Q: What surface does this nanobody cover on its target, a YCII-related domain-containing protein?

Target sequence: MFIVTVTYTAPLEDVEPLRPAHGDWLKQQIARRTLLVAGRQKALTGGVYLAPQMPVEDLGRLLATDPYVVGGVADHTVTEFTPHLVVPGLEALTVYE

Starting nanobody: DVQLVESGGGLVQPGGSLRLSCAASGFDFGGYVMSWFRQAPGKEREFIGAIRIHGGRTYYAVSEKGRFTISRDNSKNTLYLQMNSLRPEDTAVYYCAANLFNGISENERDYNYWGQGTLVTVSS

Here is the predicted structure of the unmutated complex.
């Protein structure tokens, strides 16, 4: 699985115009299950995505289409990990499809 | 096989200019953040700057502002470093490096692929 940390690289006034396109992009990824969770950091410094297991190059191609990346207002930092423990009902988080 | 091959190094006079190239093969060059590092004799490898996946957006270490320019040509799978107003303290082995995700890191451990380096000597 992957944790994607999104960090704004521009002032919020430059991020705000891209927010609608970014929101639509997130809804699309959630619908396609290419992202499982997306949220904002409380300090308004960016966001966090949780991605399922996939080829790392596929994640790279997906993230390159993020409107915040295309628009030059955010960077991504990615941590890959293997879930060793999950609660009952969340086993799908560990399955690569 | 992934390869990054730096070229264009050599001996140059103080105040001179030099353009380094980094030829890439074996991976999708246009999908990677590309960076330059250097290592002077007896020192740790230091970050010079990077160029992002989109829009030619660059980032430079504070100490390198105004003298160095990073560019890329995705059609030739080549990264460039233009160095102007060279000084003896710029003498180092220069390395290119690649990172898959759109994030700038000054930490060399975040880079997936590395070149072998090209030596730049700035001396009278």
């Amino acid at each position: 699985m992957f944790i994607v940390t999104v960090t704004y690289t521009a002032p919020l006034e430059d991020v705000e115009p891209l927010r609608p396109a970014h929101g639509d992009w997130l809804k699309q990824q959630i619908a396609r299950r290419t992202l499982l969770v997306a949220g904002r950091q409380k300090a308004l410094t960016g966001g966090v995505y949780l991605a399922p297991q996939m080829p790392v190059e596929d994640l790279g191609r997906l993230l390159a289409t993020d409107p915040y990346v295309v628009g030059g207002v955010a960077d991504h930092t990615v941590t890959e990990f293997t879930p060793h423990l999950v609660v009952p009902g969340l086993e799908a988080l560990t399955v690569y499809e | 096989d992934v390869q990054l091959v730096e070229s264009g190094g050599g001996l140059v006079q103080p105040g001179g200019s030099l353009r380094l190239s980094c030829a890439a093969s074996g991976f999708d060059f246009g999908g990677y953040v590309m960076s330059w590092f250097r290592q002077a004799p007896g020192k740790e490898r230091e970050f010079i700057g990077a160029i992002r996946i989109h829009g030619g957006r660059t980032y430079y270490a504070v100490s390198e502002k105004g003298r160095f320019t990073i560019s890329r040509d995705n059609s030739k799978n080549t990264l460039y470093l233009q160095m102007n107003s060279l000084r003896p303290e710029d003498t180092a082995v220069y390395y290119c490096a690649a990172n898959l995700f759109n994030g700038i890191s000054e930490n060399e451990r975040d880079y997936n692929y590395w070149g072998q380096g090209t030596l730049v000597t700035v001396s009278s």

A: It covers a largely helical stretch of the target, from Val56 to Val70, and the neighbouring strand from Ala74 to Val78. The nanobody's CDR3 loop sets Leu100 and Phe101 against a mostly nonpolar patch and reaches the strand with Asn102, while CDR2 contributes Arg52, His54 and Arg57. The structures are predictions and every effect on binding is computed from the modelled interface, so nothing here is measured. Each mutant is compared with the template, meaning the best design so far.

Q: What does Gly103Arg do to the starting design?

A: Gly103, in CDR3, only grazes the target's Asp75 and His76. With arginine there, predicted binding is much weaker. The mutant cannot be placed reliably on the target, so no contacts are available to explain why. The starting design remains the template.

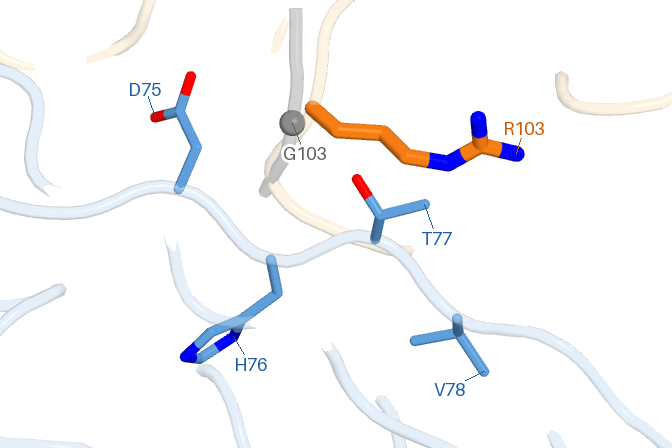
Gly103Arg, with the old residue in gray, the new side chain in orange and target residues Asp75, His76, Thr77 and Val78 in blue. Dashes in these pictures mark polar contacts in a single prediction; the text goes by what most predictions agree on, which may be fewer bonds.

Q: How about His54Val, in CDR2?

A: His54 hydrogen-bonds to the backbone of target Ala64 and rests against Val69 and Val70. The mutant is expected to be a far weaker binder, and no dependable complex emerges. Valine is shorter and has no polar side-chain group, so losing the hydrogen bond is a plausible cause.

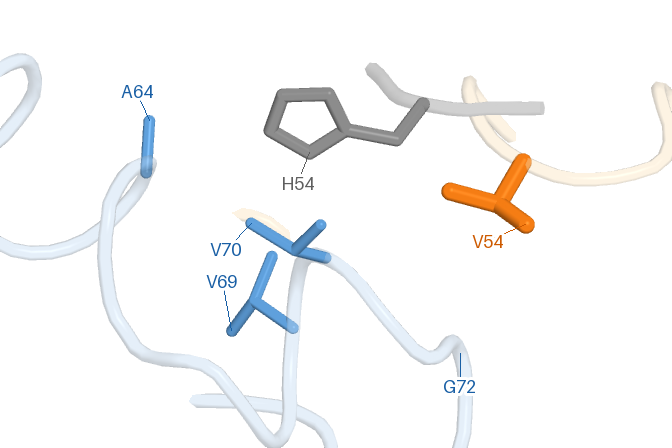
His54Val beside target Ala64, Val69, Val70 and Gly72.

Q: And Arg57Asn, in the same loop?

A: The binder's Arg57 hydrogen-bonds to the backbone of target Val70 and lies against Gly72. Predicted binding is about the same, and the template keeps arginine. Asparagine makes no lasting contact, while binder Ile53 now meets target Ala64. Perhaps the arginine's contacts are worth little, or the new packing offsets their loss.

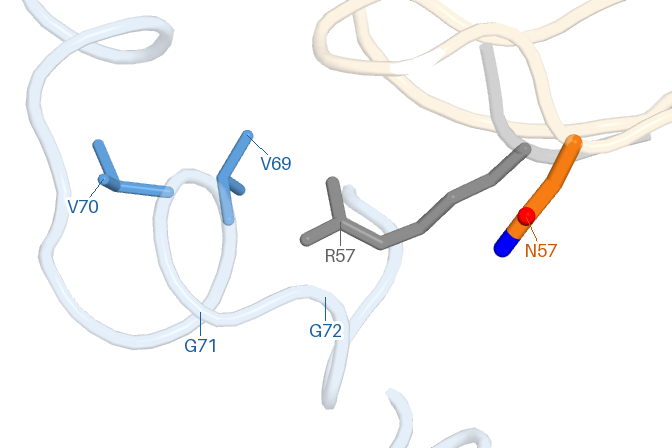
Arg57Asn with target Val69, Val70, Gly71 and Gly72.

Q: What happens with Asn99Leu?

A: Asn99 sits in CDR3 and has no persistent contact with the target. Predicted affinity rises, and this mutant becomes the template. Leucine makes no such contact either, but binder Tyr32 now packs against target Glu57. The effect is presumably indirect, perhaps because a nonpolar side chain settles the binder's own loops.

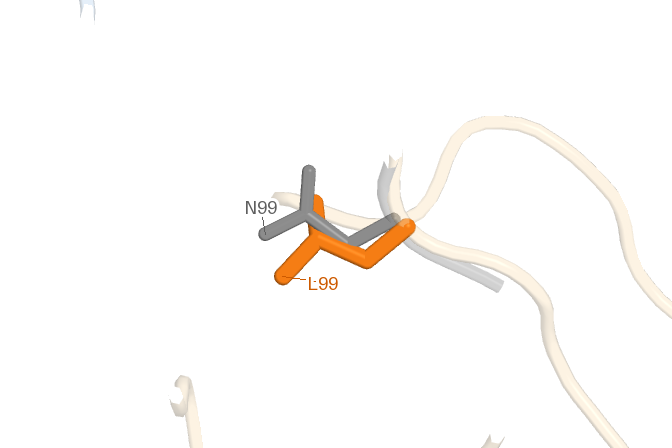
Asn99Leu, with no target residue near enough to be drawn.

Q: With Leu99 in place, what does Gly103Tyr do?

A: Gly103 still just brushes target Asp75 and His76. The edit is predicted to be harmless, but brings no clear gain and is not kept. Tyrosine leans on target Thr77, which suggests that this template has room for a large side chain beside the strand.

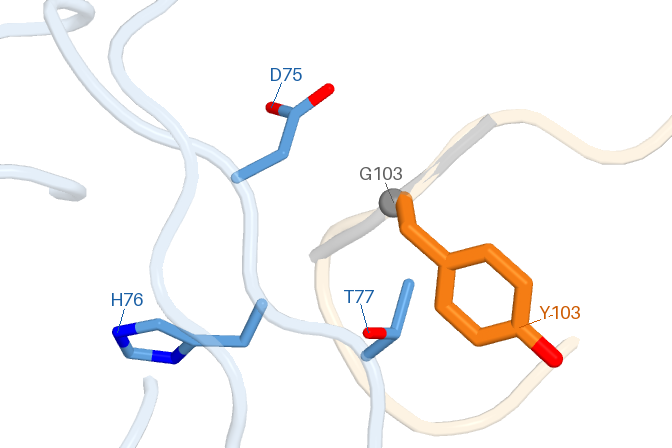
Gly103Tyr next to target Asp75, His76 and Thr77.

Q: What about its neighbour, with Asn102Leu?

A: Asn102 touches target Val69, hydrogen-bonds to Asp75 and the backbone of Ala74, and pairs its own backbone with that of His76. Predicted affinity falls sharply, and the mutant has no convincing placement. Leucine is similar in size but lacks the amide, so the polar links to the strand are probably what is missed.

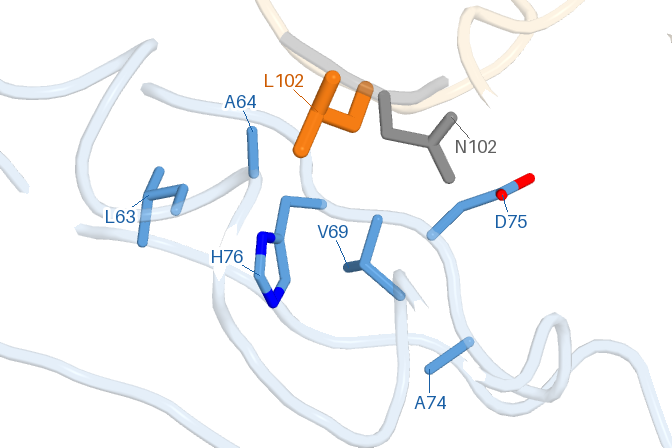
Asn102Leu among target residues including Val69, Ala74, Asp75 and His76.

Q: How does Phe101Leu fare?

A: The ring of Phe101 sits among target Val56, Leu59, Gly60, Leu63 and Val78, between helix and strand. The predicted effect is strongly negative, leaving the bound arrangement uncertain. Leucine is also hydrophobic, but it is smaller and branched, and may not fill the space as a flat ring does.

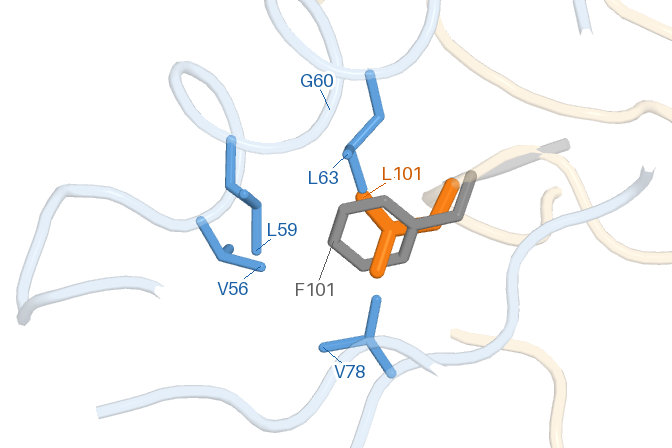
Phe101Leu amid target Val56, Leu59, Gly60, Leu63 and Val78.

Q: What does exchanging one ring for another do in His54Phe?

A: His54 has its hydrogen bond to the backbone of target Ala64 and its packing against Val69 and Val70. Predicted binding is much weaker. Phenylalanine touches all three residues but cannot form that bond. Elsewhere, binder Tyr32 loses its hydrogen bond and packing with target Glu57, and binder Arg57 moves a hydrogen bond from the backbone of target Gly71 to that of Gly72. Packing alone seems insufficient at position 54, though those other shifts may contribute.

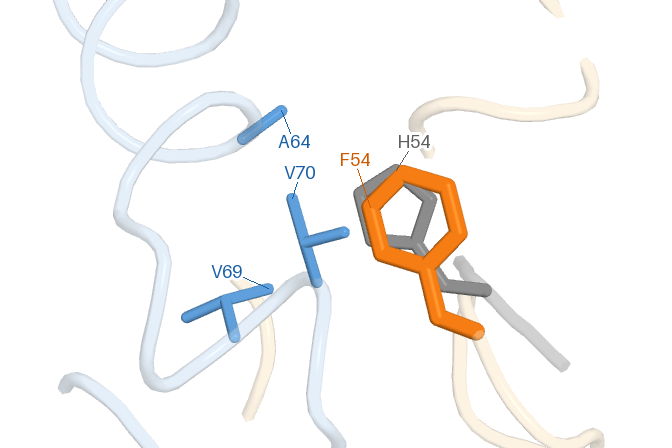
His54Phe with target Ala64, Val69 and Val70.

Q: And Val33Leu, in CDR1?

A: Val33 has no consistent contact with the target. The edit is predicted to be very harmful. Leucine also stays off the target, but contacts shift around it. Binder Tyr32 stops packing against target Glu57, and binder Arg57 and Asn102 lose hydrogen bonds to the backbones of target Gly71 and Ala74, respectively. New hydrogen bonds join binder Gly103 to target His76, backbone to backbone, and binder Tyr113 to target Glu57. The larger side chain may push the loops into a poorer fit.

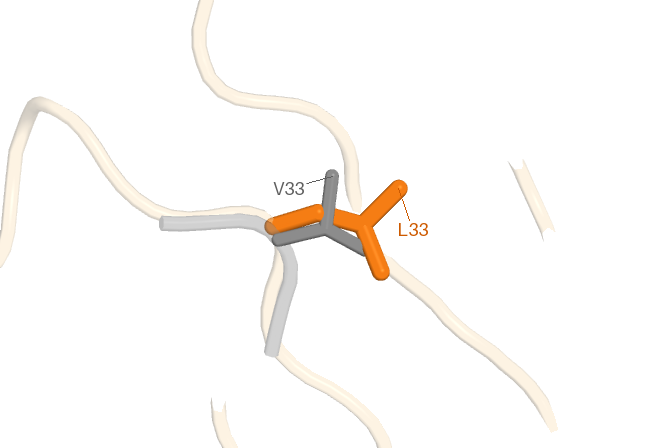
Val33Leu, with no target residue within drawing range.

Q: What comes of Tyr32Asn, just beside it?

A: In the template, Tyr32 both hydrogen-bonds to target Glu57 and lies against it. This mutant is expected to be a much weaker binder, and its position on the target is unresolved. Asparagine can form hydrogen bonds, but it probably lacks the reach and packing surface of the tyrosine ring.

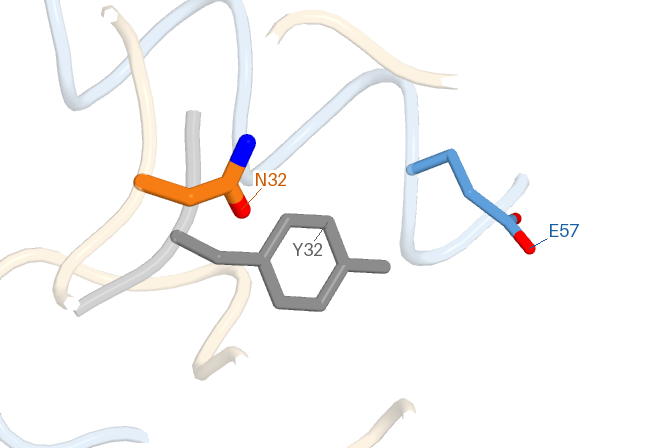
Tyr32Asn and target Glu57.

Q: What is the call on Arg52Tyr?

A: Arg52, in CDR2, forms a salt bridge with Asp75 on the target's strand. Predicted binding is weaker, so arginine stays. Tyrosine makes only glancing contact with Asp75, and the likely cost is the loss of a positive charge opposite that carboxylate.

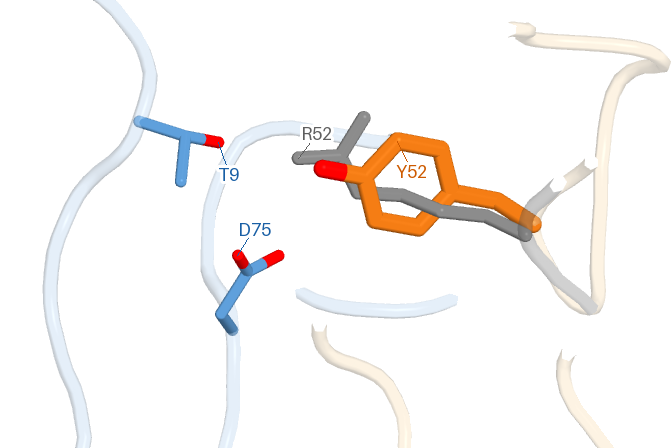
Arg52Tyr near target Thr9 and Asp75.

Q: Returning to CDR3, what does Phe101Met do?

A: Phe101 occupies the nonpolar patch formed by target Val56, Leu59, Gly60, Leu63 and Val78. Predicted affinity falls steeply, with no trustworthy model of the complex. Methionine is long and nonpolar, but its thin, flexible chain is probably a poor substitute for a broad, rigid ring.

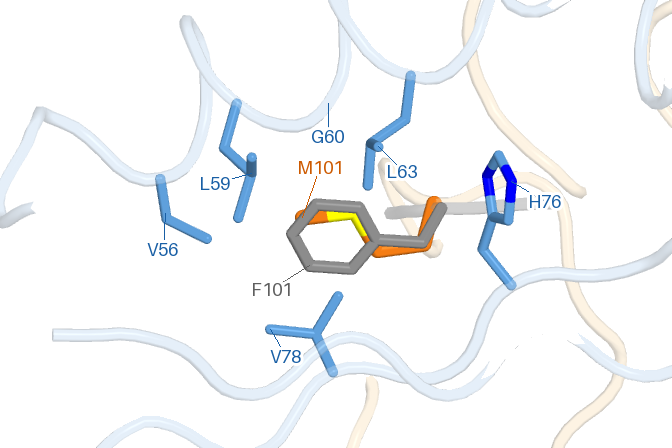
Phe101Met with target Val56, Leu59, Gly60, Leu63, His76 and Val78.

Q: And Asn102Phe?

A: Asn102 lies against target Val69 and is hydrogen-bonded to the strand at Ala74, Asp75 and His76. The predicted effect is large and negative, and no reliable binding mode appears. Like leucine, phenylalanine offers no side-chain hydrogen bonds, and its bulk may also hinder the backbone pairing.

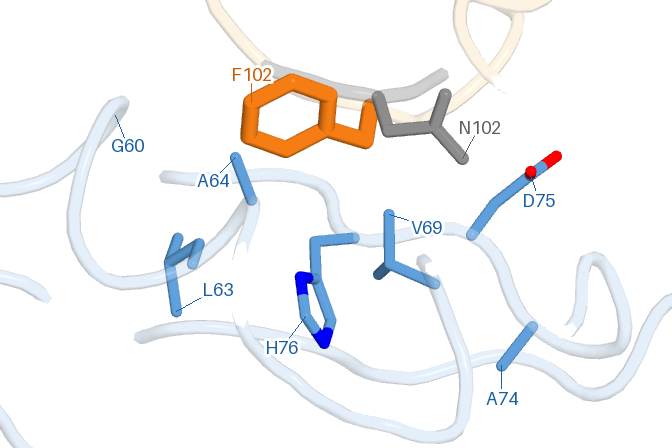
Asn102Phe among target residues including Leu63, Val69, Ala74, Asp75 and His76.

Q: What does Gly103Arg do on the template carrying Leu99?

A: The glycine has only its faint contact with target Asp75 and His76. Here predicted binding is stronger, and the template becomes Asn99Leu+Gly103Arg. Arginine merely skims target Asp75, His76 and Val78, so the contacts do not explain the gain, although a positive charge near Asp75 could help. The same edit is predicted to be very harmful in the starting design, which differs only at position 99. Its value therefore appears to depend on Leu99, perhaps through the shape of CDR3.

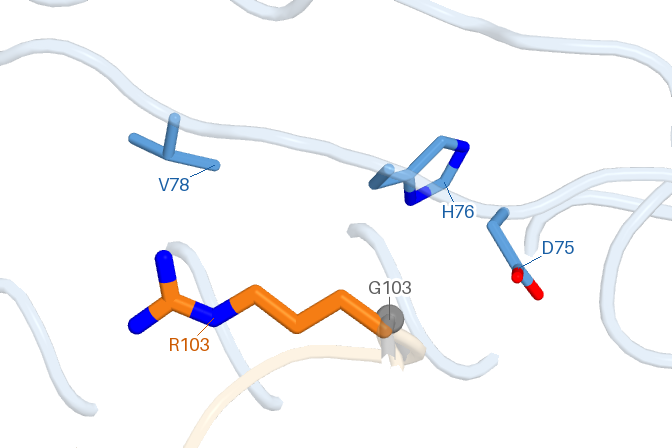
Gly103Arg alongside target Asp75, His76 and Val78.

Q: What does Phe101Val do on this template?

A: Phe101 spans target Val56, Leu59, Gly60, Leu63 and Val78. The mutant is expected to be a far weaker binder and cannot be positioned with confidence. Valine is smaller than either leucine or methionine, and together the three suggest that this patch needs the size and shape of the ring.

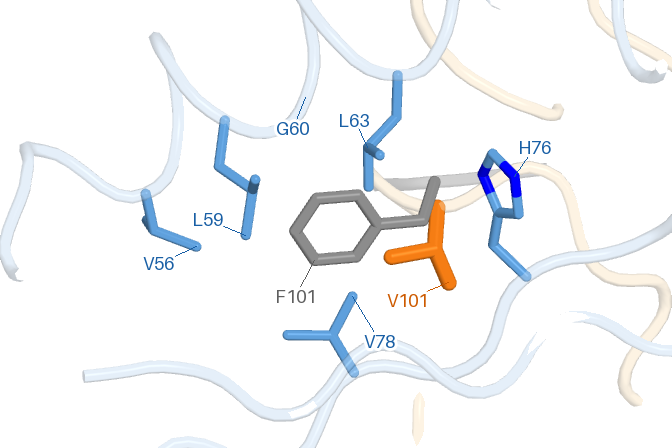
Phe101Val amid target Val56, Leu59, Gly60, Leu63, His76 and Val78.

Q: How about Gly31Ile?

A: Gly31, in CDR1, makes scant contact with target Ala64. The edit is predicted to be helpful and joins the template. Isoleucine packs against Gly60 and Arg61 on the target's helix, and binder Ile53 gains contacts with target Ala64 and Val69. The added side chain probably fills space that glycine leaves empty, and may help seat CDR2.

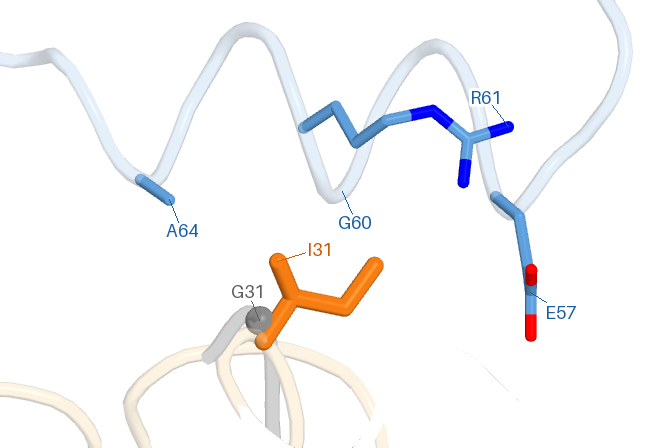
Gly31Ile facing target Glu57, Gly60, Arg61 and Ala64.

Q: What happens with His54Tyr?

A: His54 still bonds to the backbone of target Ala64 and touches Val69 and Val70. Predicted binding is essentially unchanged, and histidine is retained. Tyrosine keeps the hydrogen bond and packs against all three residues. Set beside valine and phenylalanine, this suggests that the position suits a ring able to donate a hydrogen bond, although those mutants come from earlier templates.

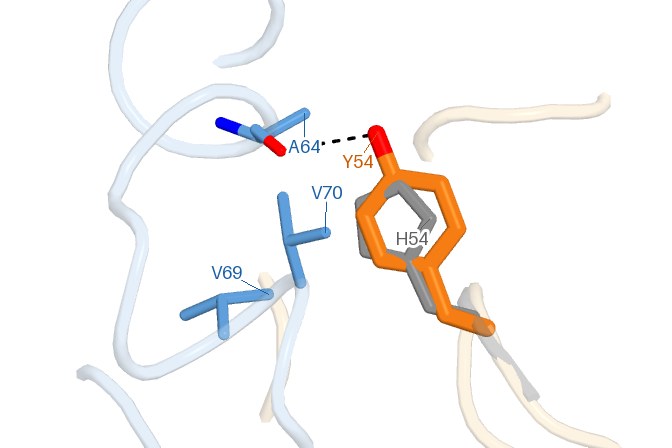
His54Tyr beside target Ala64, Val69 and Val70.

Q: And Ile53Leu?

A: Ile53, in CDR2, now rests against target Ala64 and Val69. The predicted effect is neutral, so the template is unchanged. Leucine keeps only the Ala64 contact, which suggests that touching Val69 from here contributes little.

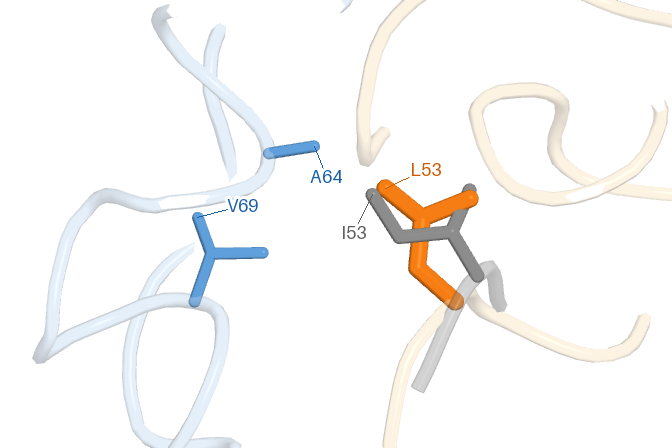
Ile53Leu next to target Ala64 and Val69.

Q: Which design ranks highest overall?

A: Gly31Ile+Asn99Leu+Gly103Arg does. It is expected to be a much stronger binder than the starting design, and its interface is modelled with confidence. In that model, binder Arg103 lies against target Thr77, and binder Asp28 forms a salt bridge with target Arg61.

Final nanobody: DVQLVESGGGLVQPGGSLRLSCAASGFDFGIYVMSWFRQAPGKEREFIGAIRIHGGRTYYAVSEKGRFTISRDNSKNTLYLQMNSLRPEDTAVYYCAALLFNRISENERDYNYWGQGTLVTVSS

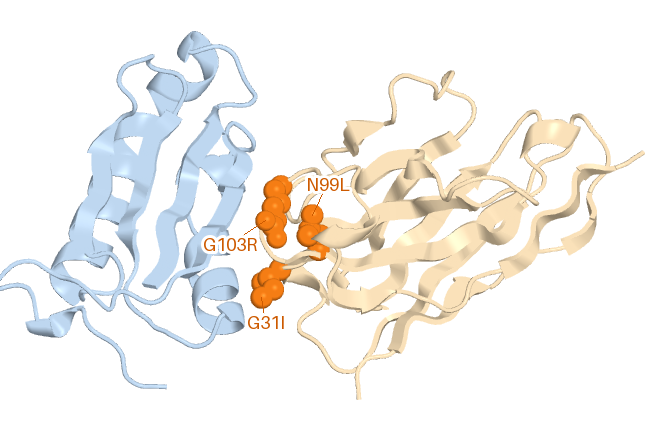
The whole final complex, with the target in pale blue, the binder in pale orange and the side chains that differ from the start as orange spheres.

Q: What does this target want from a binder?

A: The predictions favor Phe101 in the nonpolar patch between the target's helix and strand, Asn102 hydrogen-bonded to that strand, and histidine or tyrosine at binder position 54 to reach the backbone of target Ala64. Around these, they favor binder Tyr32 against target Glu57, a positive Arg52 opposite target Asp75, and a nonpolar Ile31 against the target's helix. Just off the interface they prefer the binder's Leu99 and Val33, and they support Arg103 only alongside Leu99. Binder positions 53 and 57 each tolerate the one substitution tried. The edits to avoid, on these predictions, are nonaromatic side chains at 101, nonpolar ones at 54 or 102, shortening Tyr32, enlarging Val33 and removing the charge at 52.